Designing a minibinder against a Bacilli ASCH domain protein

The target is an ASCH domain protein from Bacilli, and the sequence used here may be just one domain of the full protein.

Target sequence: MNERKTHELKILPEYFTAVASGIKRFEIRKNDRGYNVGDILRLNEYENGKYTGNVHVVEITYITDYAQQDNFVVLGIK

The starting binder, a minibinder of 82 residues: GLSAYEINGYPYPIEPYMTEEDKKLFNRVMRALQEVFDEAARKGYSKKEKDKLLKKVLKEVGFDRFAKIMNRVFREIAKDLQ

Computed backbone of the complex, before any changes:
């Protein structure tokens, strides 16, 4: 299958604001979902066990594999 | 920073599992990455230029130690949720 994937992720409000404003152009995530450049992240704002209703959509533009032994990746996003 | 550590789809706060030294490193990593991506966007860096800068900065800031701390934190959270 050669379709790009959409990943549904939860994000705490303070980080949501930074990403949604375009100030924060990266995410650090455990690489447990098989992220690829071109994939879409739907960042669902989530606080106190509830979705707030705010969603922000970004595209992965870059992936670094530095320190991969613990399976963390730095994702560039736009 | 780290937008969430998800266990069963729930983002769990990490700060209670971090020492003050852990928090200082976390903040240094976040600031360093912010600066790298700001510079890359401002100067229109290619993938190769971003790779070179990120590798240098992540090594200098101690990202390997950051990753070990975060894995410890995630294991501690997982134990608390059993």
């Amino acid at each position: 299958m050669n379709e790009r994937k959409t990943h549904e992720l939860k994000i705490l409000p303070e980080y949501f604001t930074a990403v949604a404003s375009g100030i924060k152009r990266f995410e650090i995530r455990k690489n447990d979902r098989g992220y690829n450049v071109g994939d879409i992240l739907r960042l669902n704002e989530y606080e106190n066990g509830k979705y707030t209703g705010n969603v922000h959509v970004v595209e992965i533009t870059y992936i670094t594999d530095y320190a991969q032994q613990d399976n963390f990746v730095v994702l560039g996003i736009k | 920073g780290l937008s969430a550590y998800e266990i069963n789809g729930y983002p769990y706060p990490i700060e209670p599992y971090m020492t003050e030294e852990d928090k200082k490193l976390f903040n240094r990593v976040m600031r360093a990455l912010q600066e790298v991506f700001d510079e890359a966007a401002r100067k229109g860096y290619s993938k190769k230029e971003k790779d070179k800068l990120l590798k240098k900065v992540l090594k200098e800031v101690g990202f390997d130690r950051f990753a070990k701390i975060m894995n410890r934190v995630f294991r501690e959270i997982a134990k608390d949720l059993q």

The site is built mostly from strands and loops. The target's strands present a hydrophobic surface made of Phe26, Ile28, Tyr62, Phe72 and Val74, with Tyr66 contributed by a loop. The site also includes charged residues such as Lys10, Arg25, Arg29, Lys30 and Asp70. The starting binder covers the hydrophobic surface with three helices, while its N-terminal loop reaches toward the target's Lys10 and Tyr46.

All the structures and binding outcomes below are computed by a model, and none is measured. Each mutant is made from the best design so far, called the baseline, and compared with it.

1. M70F, in the binder's third helix, leaves predicted affinity about where it is. Methionine rests against the target's Phe72, and phenylalanine does the same. Two aromatic rings can pair well, but this one finds no additional partner, and elsewhere the binder's Pro11 and Met30 lose touch with target Leu12 and Ile28, respectively. The starting design remains the baseline.

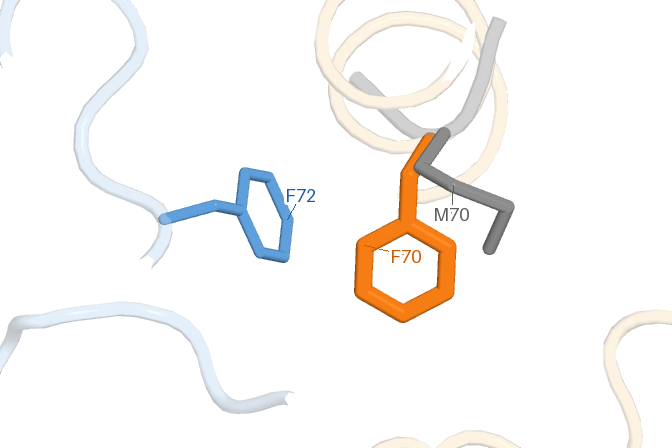
M70F beside target Phe72, with the old side chain in gray, the new one in orange and the target in blue. In every panel, a dashed line is a polar contact in that particular model; the discussion ignores those that don't recur across predictions.

2. P11E in the N-terminal loop and K50I in the second helix together give a predicted gain. Pro11 lies against the target's Lys10, Leu12 and Tyr46, and Glu11 keeps Lys10 and Tyr46. Position 50 touches target Tyr62 before and after. An acid may suit the neighborhood of Lys10, and isoleucine may be a better partner for an aromatic ring, but neither mutation is tested alone, so neither can take the credit. Both enter the baseline.

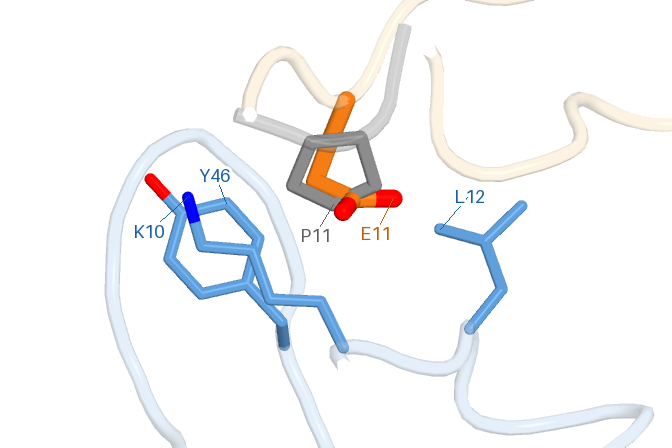
P11E with target Lys10, Leu12 and Tyr46.

3. Combining E6D in the loop with D64N in the third helix is predicted to be harmless, though no help. In this baseline Glu6 only grazes the target's Lys10, Arg29 and Arg33, and the shorter Asp6 is similarly loose beside Asp32 and Arg33. Asn64 removes a negative charge from the vicinity of target Asp70 but makes only faint contacts. Both positions may be too peripheral to matter much, and neither mutation is kept.

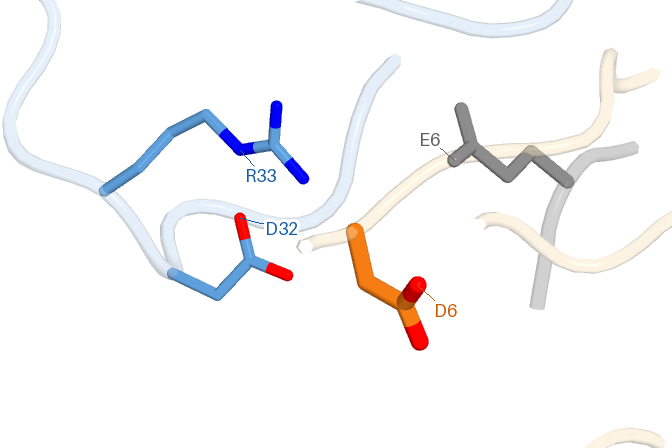
E6D near target Asp32 and Arg33, with the old binder laid onto the new pose.

4. The loop mutation Y10E brings neither a predicted gain nor a loss. Tyr10 has no stable partner in this baseline, and glutamate just brushes the target's Lys10 and Tyr46. Elsewhere, binder Leu2 meets target Ile28 and binder Lys68 forms a salt bridge with target Asp70, without apparent benefit. Tyr10 stays.

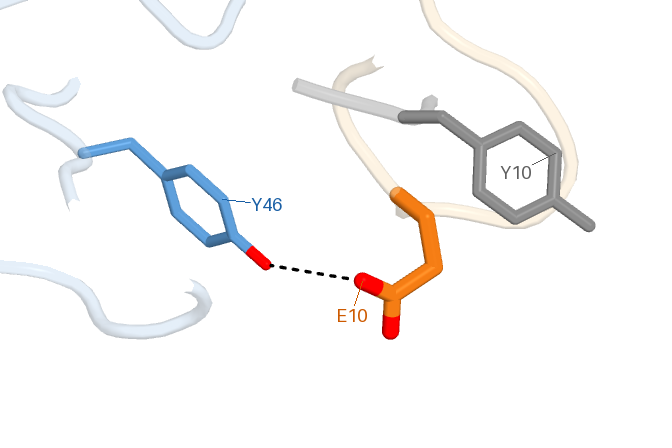
Y10E and target Tyr46.

5. With L58K in the second helix, predicted affinity falls. Leucine sits against the target's Tyr66 and Val74, whereas lysine retains only Tyr66. Binder Leu33 also loses target Val74, and binder Phe63 loses target Ile28. The likely reason is that a charged side chain, which is costly to take out of water, fits poorly into this hydrophobic cluster and loosens the surrounding packing. The baseline keeps Leu58.

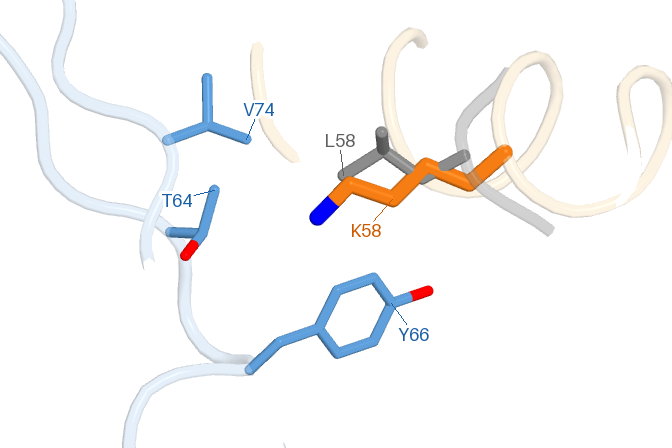
L58K among target Thr64, Tyr66 and Val74.

6. The mutant carrying L2I in the loop and F63Y in the third helix is inferior by the score. Neither residue at position 2 holds a lasting contact with the target. Phe63, however, nestles among target Ile28, Tyr66, Ala67, Phe72 and Val74, and tyrosine keeps only Tyr66 and Val74. This suggests that the added hydroxyl is hard to accommodate in a largely nonpolar spot, although a contribution from L2I cannot be excluded. Both are dropped.

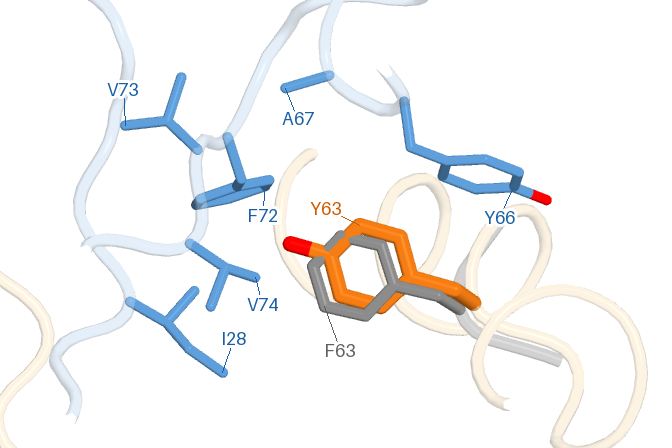
F63Y with target Ile28, Tyr66, Ala67, Phe72, Val73 and Val74.

7. K59Y, in the second helix, makes little difference to predicted affinity. The lysine leans on target Tyr66, while the bulkier tyrosine hardly reaches it. Binder Asp64 also ceases to sit close to the like charge of target Asp70, so a small cost and a small benefit may cancel. The baseline is unchanged.

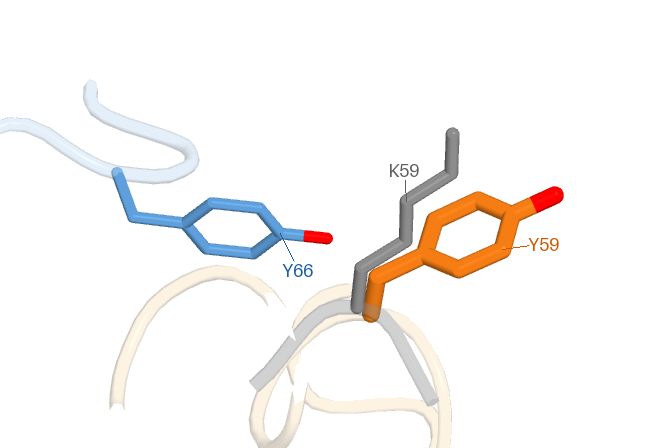
K59Y next to target Tyr66.

8. M30L, in the first helix, is about as likely to bind as the baseline, by the model. Methionine spans the target's Phe26 and Ile28, and the shorter, branched leucine reaches only Phe26. The missing contact seems dispensable, perhaps because other binder side chains also cover Ile28. Met30 is retained.

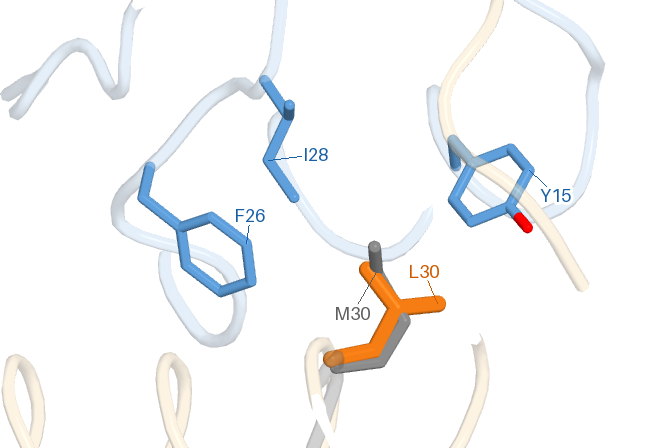
M30L with target Tyr15, Phe26 and Ile28.

9. With G9F in the loop, predicted affinity rises. Glycine has no consistent contact, but phenylalanine settles against the target's Ile28, Arg29 and Phe72, and its backbone hydrogen-bonds to Arg29. More of the loop engages too: the backbones of binder Ala4 and Ile7 bond to target Lys30, and binder Asn8 bonds to that residue's backbone. The ring plausibly anchors a flexible loop to the same hydrophobic surface that the helices use. G9F joins P11E and K50I in the baseline.

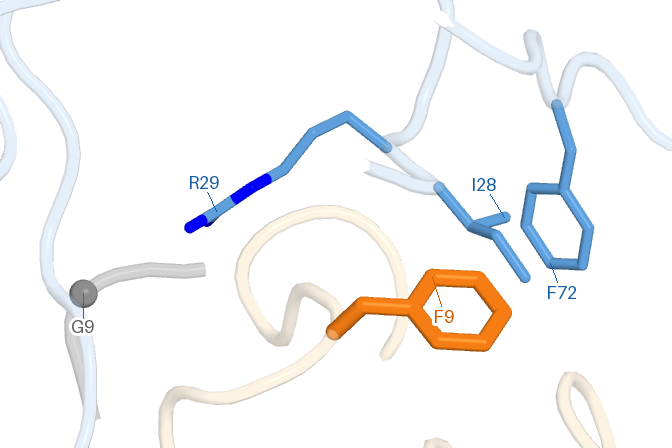
G9F with target Ile28, Arg29 and Phe72, the old binder laid onto the new pose.

10. Y10E, now made alongside Phe9, is again level with the baseline by the score. This time Tyr10 is well engaged, touching target Tyr15, Lys24, Glu27, Ile28 and Arg29 and hydrogen-bonding to Lys24 and the Ile28 backbone. Glutamate keeps Tyr15 and a backbone-to-backbone bond with target Leu12. It forms salt bridges with Lys24 and Arg29 but lies near the negative Glu27. The loop's hydrogen bonds to target Lys30 disappear, while other contacts appear, including binder Phe9 with Tyr15. It looks like an even trade, and it is not carried forward.

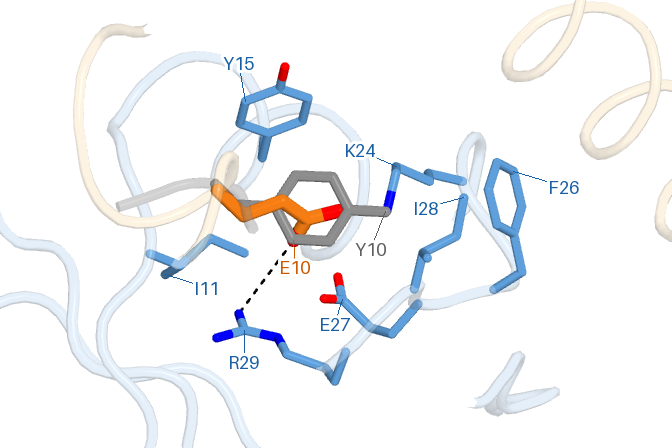
Y10E amid target Ile11, Tyr15, Lys24, Phe26, Glu27, Ile28 and Arg29.

11. Pairing E11D in the loop with A67M in the third helix produces a predicted loss. Asp11 preserves both the contact with target Lys10 and the salt bridge to Arg29 that Glu11 makes in this baseline. Ala67 fits against target Asp70 and Phe72, while methionine touches only Phe72, and binder Phe9 no longer rests on Arg29. Either the shorter acid or the larger helix residue could be shifting the fit, and this mutant cannot separate them. Neither is kept.

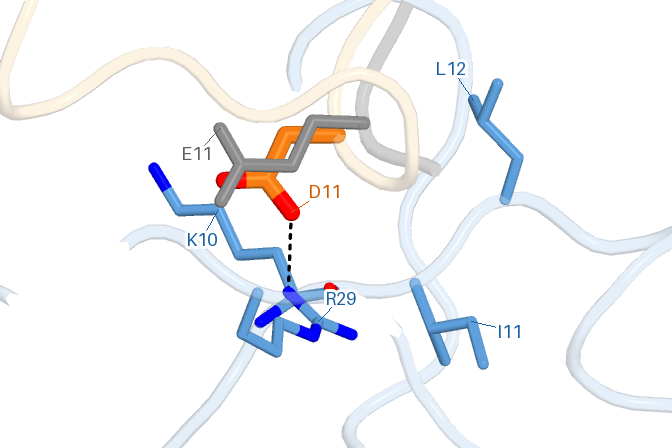
E11D with target Lys10, Ile11, Leu12 and Arg29.

12. Y5D, another loop mutation, is predicted to be harmful. Tyrosine only skims target Lys30, and aspartate makes a salt bridge with it. Yet the hydrogen bonds from binder Ala4, Ile7 and Asn8 to Lys30 vanish, while new contacts form, including a bond from binder Asn71 to Lys30. The charge pair may draw the loop into a poorer arrangement. Mutant 10 loses the same bonds without penalty, so their loss is not a full explanation. Tyr5 stays.

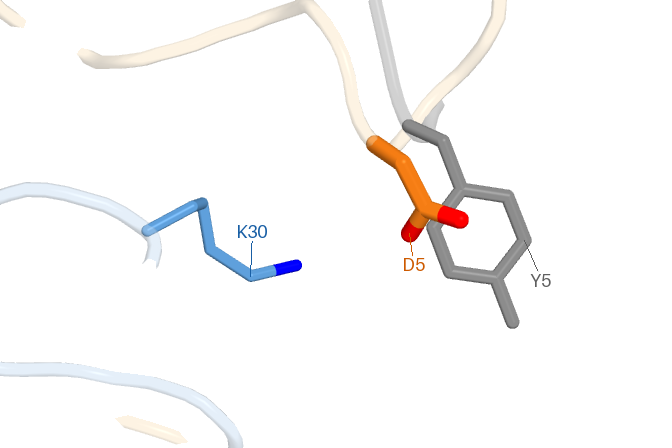
Y5D beside target Lys30.

13. R31K in the first helix plus A67V in the third makes the design less likely to bind, by the model. Position 31 has no regular target partner with either side chain, and valine touches target Asp70 and Phe72 just as alanine does. The differences show up in the loop, where binder Asn8 lets go of target Lys30 and binder Phe9 loses its backbone bond to target Arg29. The contacts do not reveal which mutation is responsible, and both are discarded.

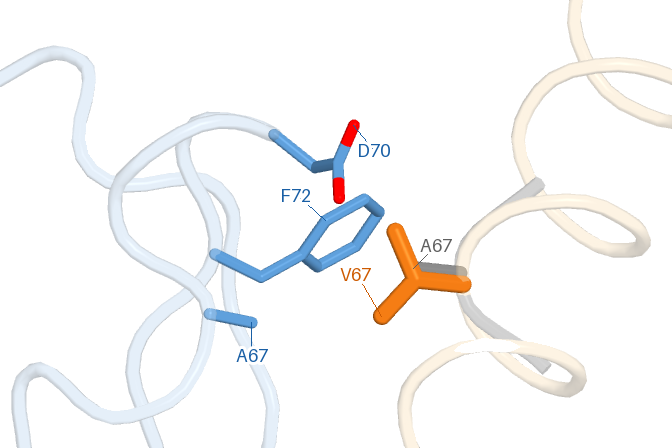
Binder mutation A67V with the target's Ala67, Asp70 and Phe72.

14. When A67V is combined with Y10E, predicted affinity holds roughly steady. Glu10 again exchanges much of tyrosine's packing for salt bridges to target Lys24 and Arg29, and binder Phe9 gains target Tyr15. Val67 keeps target Phe72 but not Asp70. The same Asn8 and Phe9 contacts are lost as in mutant 13, so neither those losses nor valine at 67 always carries a penalty. Glu10 may compensate here, or R31K may matter there. The baseline stands.

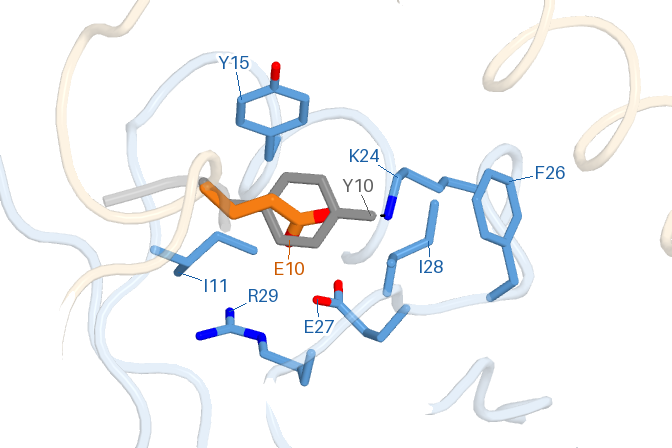
Y10E with target Ile11, Tyr15, Lys24 and Phe26 through Arg29.

15. K24I, in the binder's first helix, is predicted to be harmless, with no gain. Neither lysine nor isoleucine makes a persistent contact with the target, so the added hydrophobic surface presumably has nothing to bind. The lysine is retained.

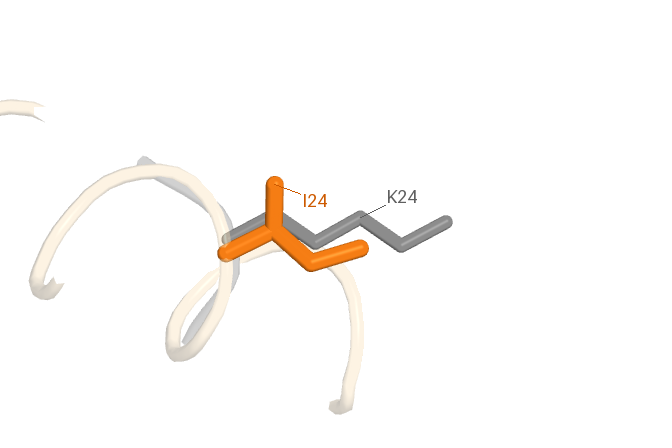
K24I on the binder, with no target residue close enough to be drawn.

16. I7W in the loop together with D51V in the second helix causes a large predicted loss. The Ile7 backbone bonds to target Lys30, whereas Trp7 has no lasting contact, and the hydrogen bonds from binder Ala4, Asn8 and Phe9 go as well. Asp51 both touches and hydrogen-bonds to target Tyr62. Valine's side chain cannot make that bond and scarcely reaches the ring. Removing a charge near target Asp65 and gaining packing with target Arg25 and Val74 do not make up the difference. Disturbing two regions at once may explain the size of the drop, but each mutation's share is unknown. Neither is kept.

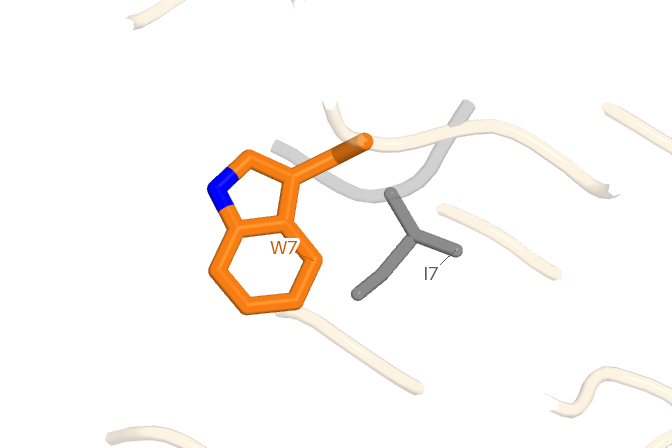
I7W on the binder, with no target residue near enough to be drawn.

The best design overall is mutant 9, which carries G9F, P11E and K50I. It is far superior to the start by the score, and its interface is predicted with confidence.

Final sequence: GLSAYEINFYEYPIEPYMTEEDKKLFNRVMRALQEVFDEAARKGYSKKEIDKLLKKVLKEVGFDRFAKIMNRVFREIAKDLQ

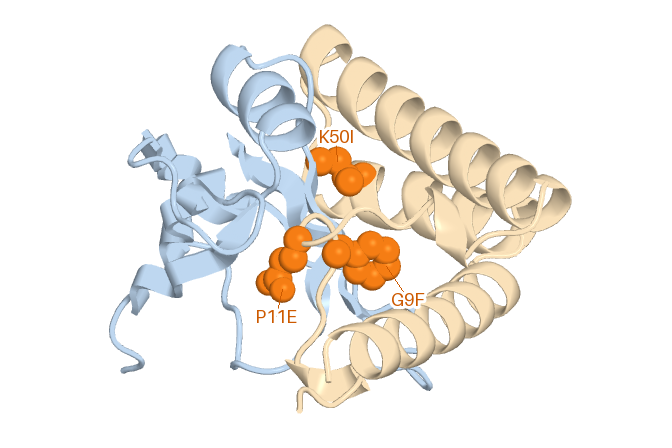
The whole final complex, with the target pale blue, the binder pale orange and the side chains that differ from the start as orange spheres.

For this target, the predictions favor broad hydrophobic coverage of the strands. In the first helix, Met30, Leu33 and Phe37 gather around target Phe26, with leucine tolerated at 30. In the second, Ile50 and Leu54 meet target Tyr62, and Leu58 meets Tyr66. In the third, Phe63 and Phe66 cover target Ile28, while Ala67, Met70 and Phe74 surround Phe72, with phenylalanine tolerated at 70. Polar contacts complete this surface: binder Asp38 with target Arg25, Asp51 with Tyr62, and Lys55 with Asp65.

The predictions also favor a loop held against the target's Ile28, Arg29 and Lys30, with phenylalanine at binder position 9 as the one gain traced to a single mutation. Position 10 accepts tyrosine or glutamate, and Glu11 pairs with target Arg29. They disfavor lysine at 58 and aspartate at 5, despite the latter's new salt bridge. Tyrosine at 63, methionine at 67, aspartate at 11, tryptophan at 7 and valine at 51 also call for caution, though their predicted losses come only from paired mutations.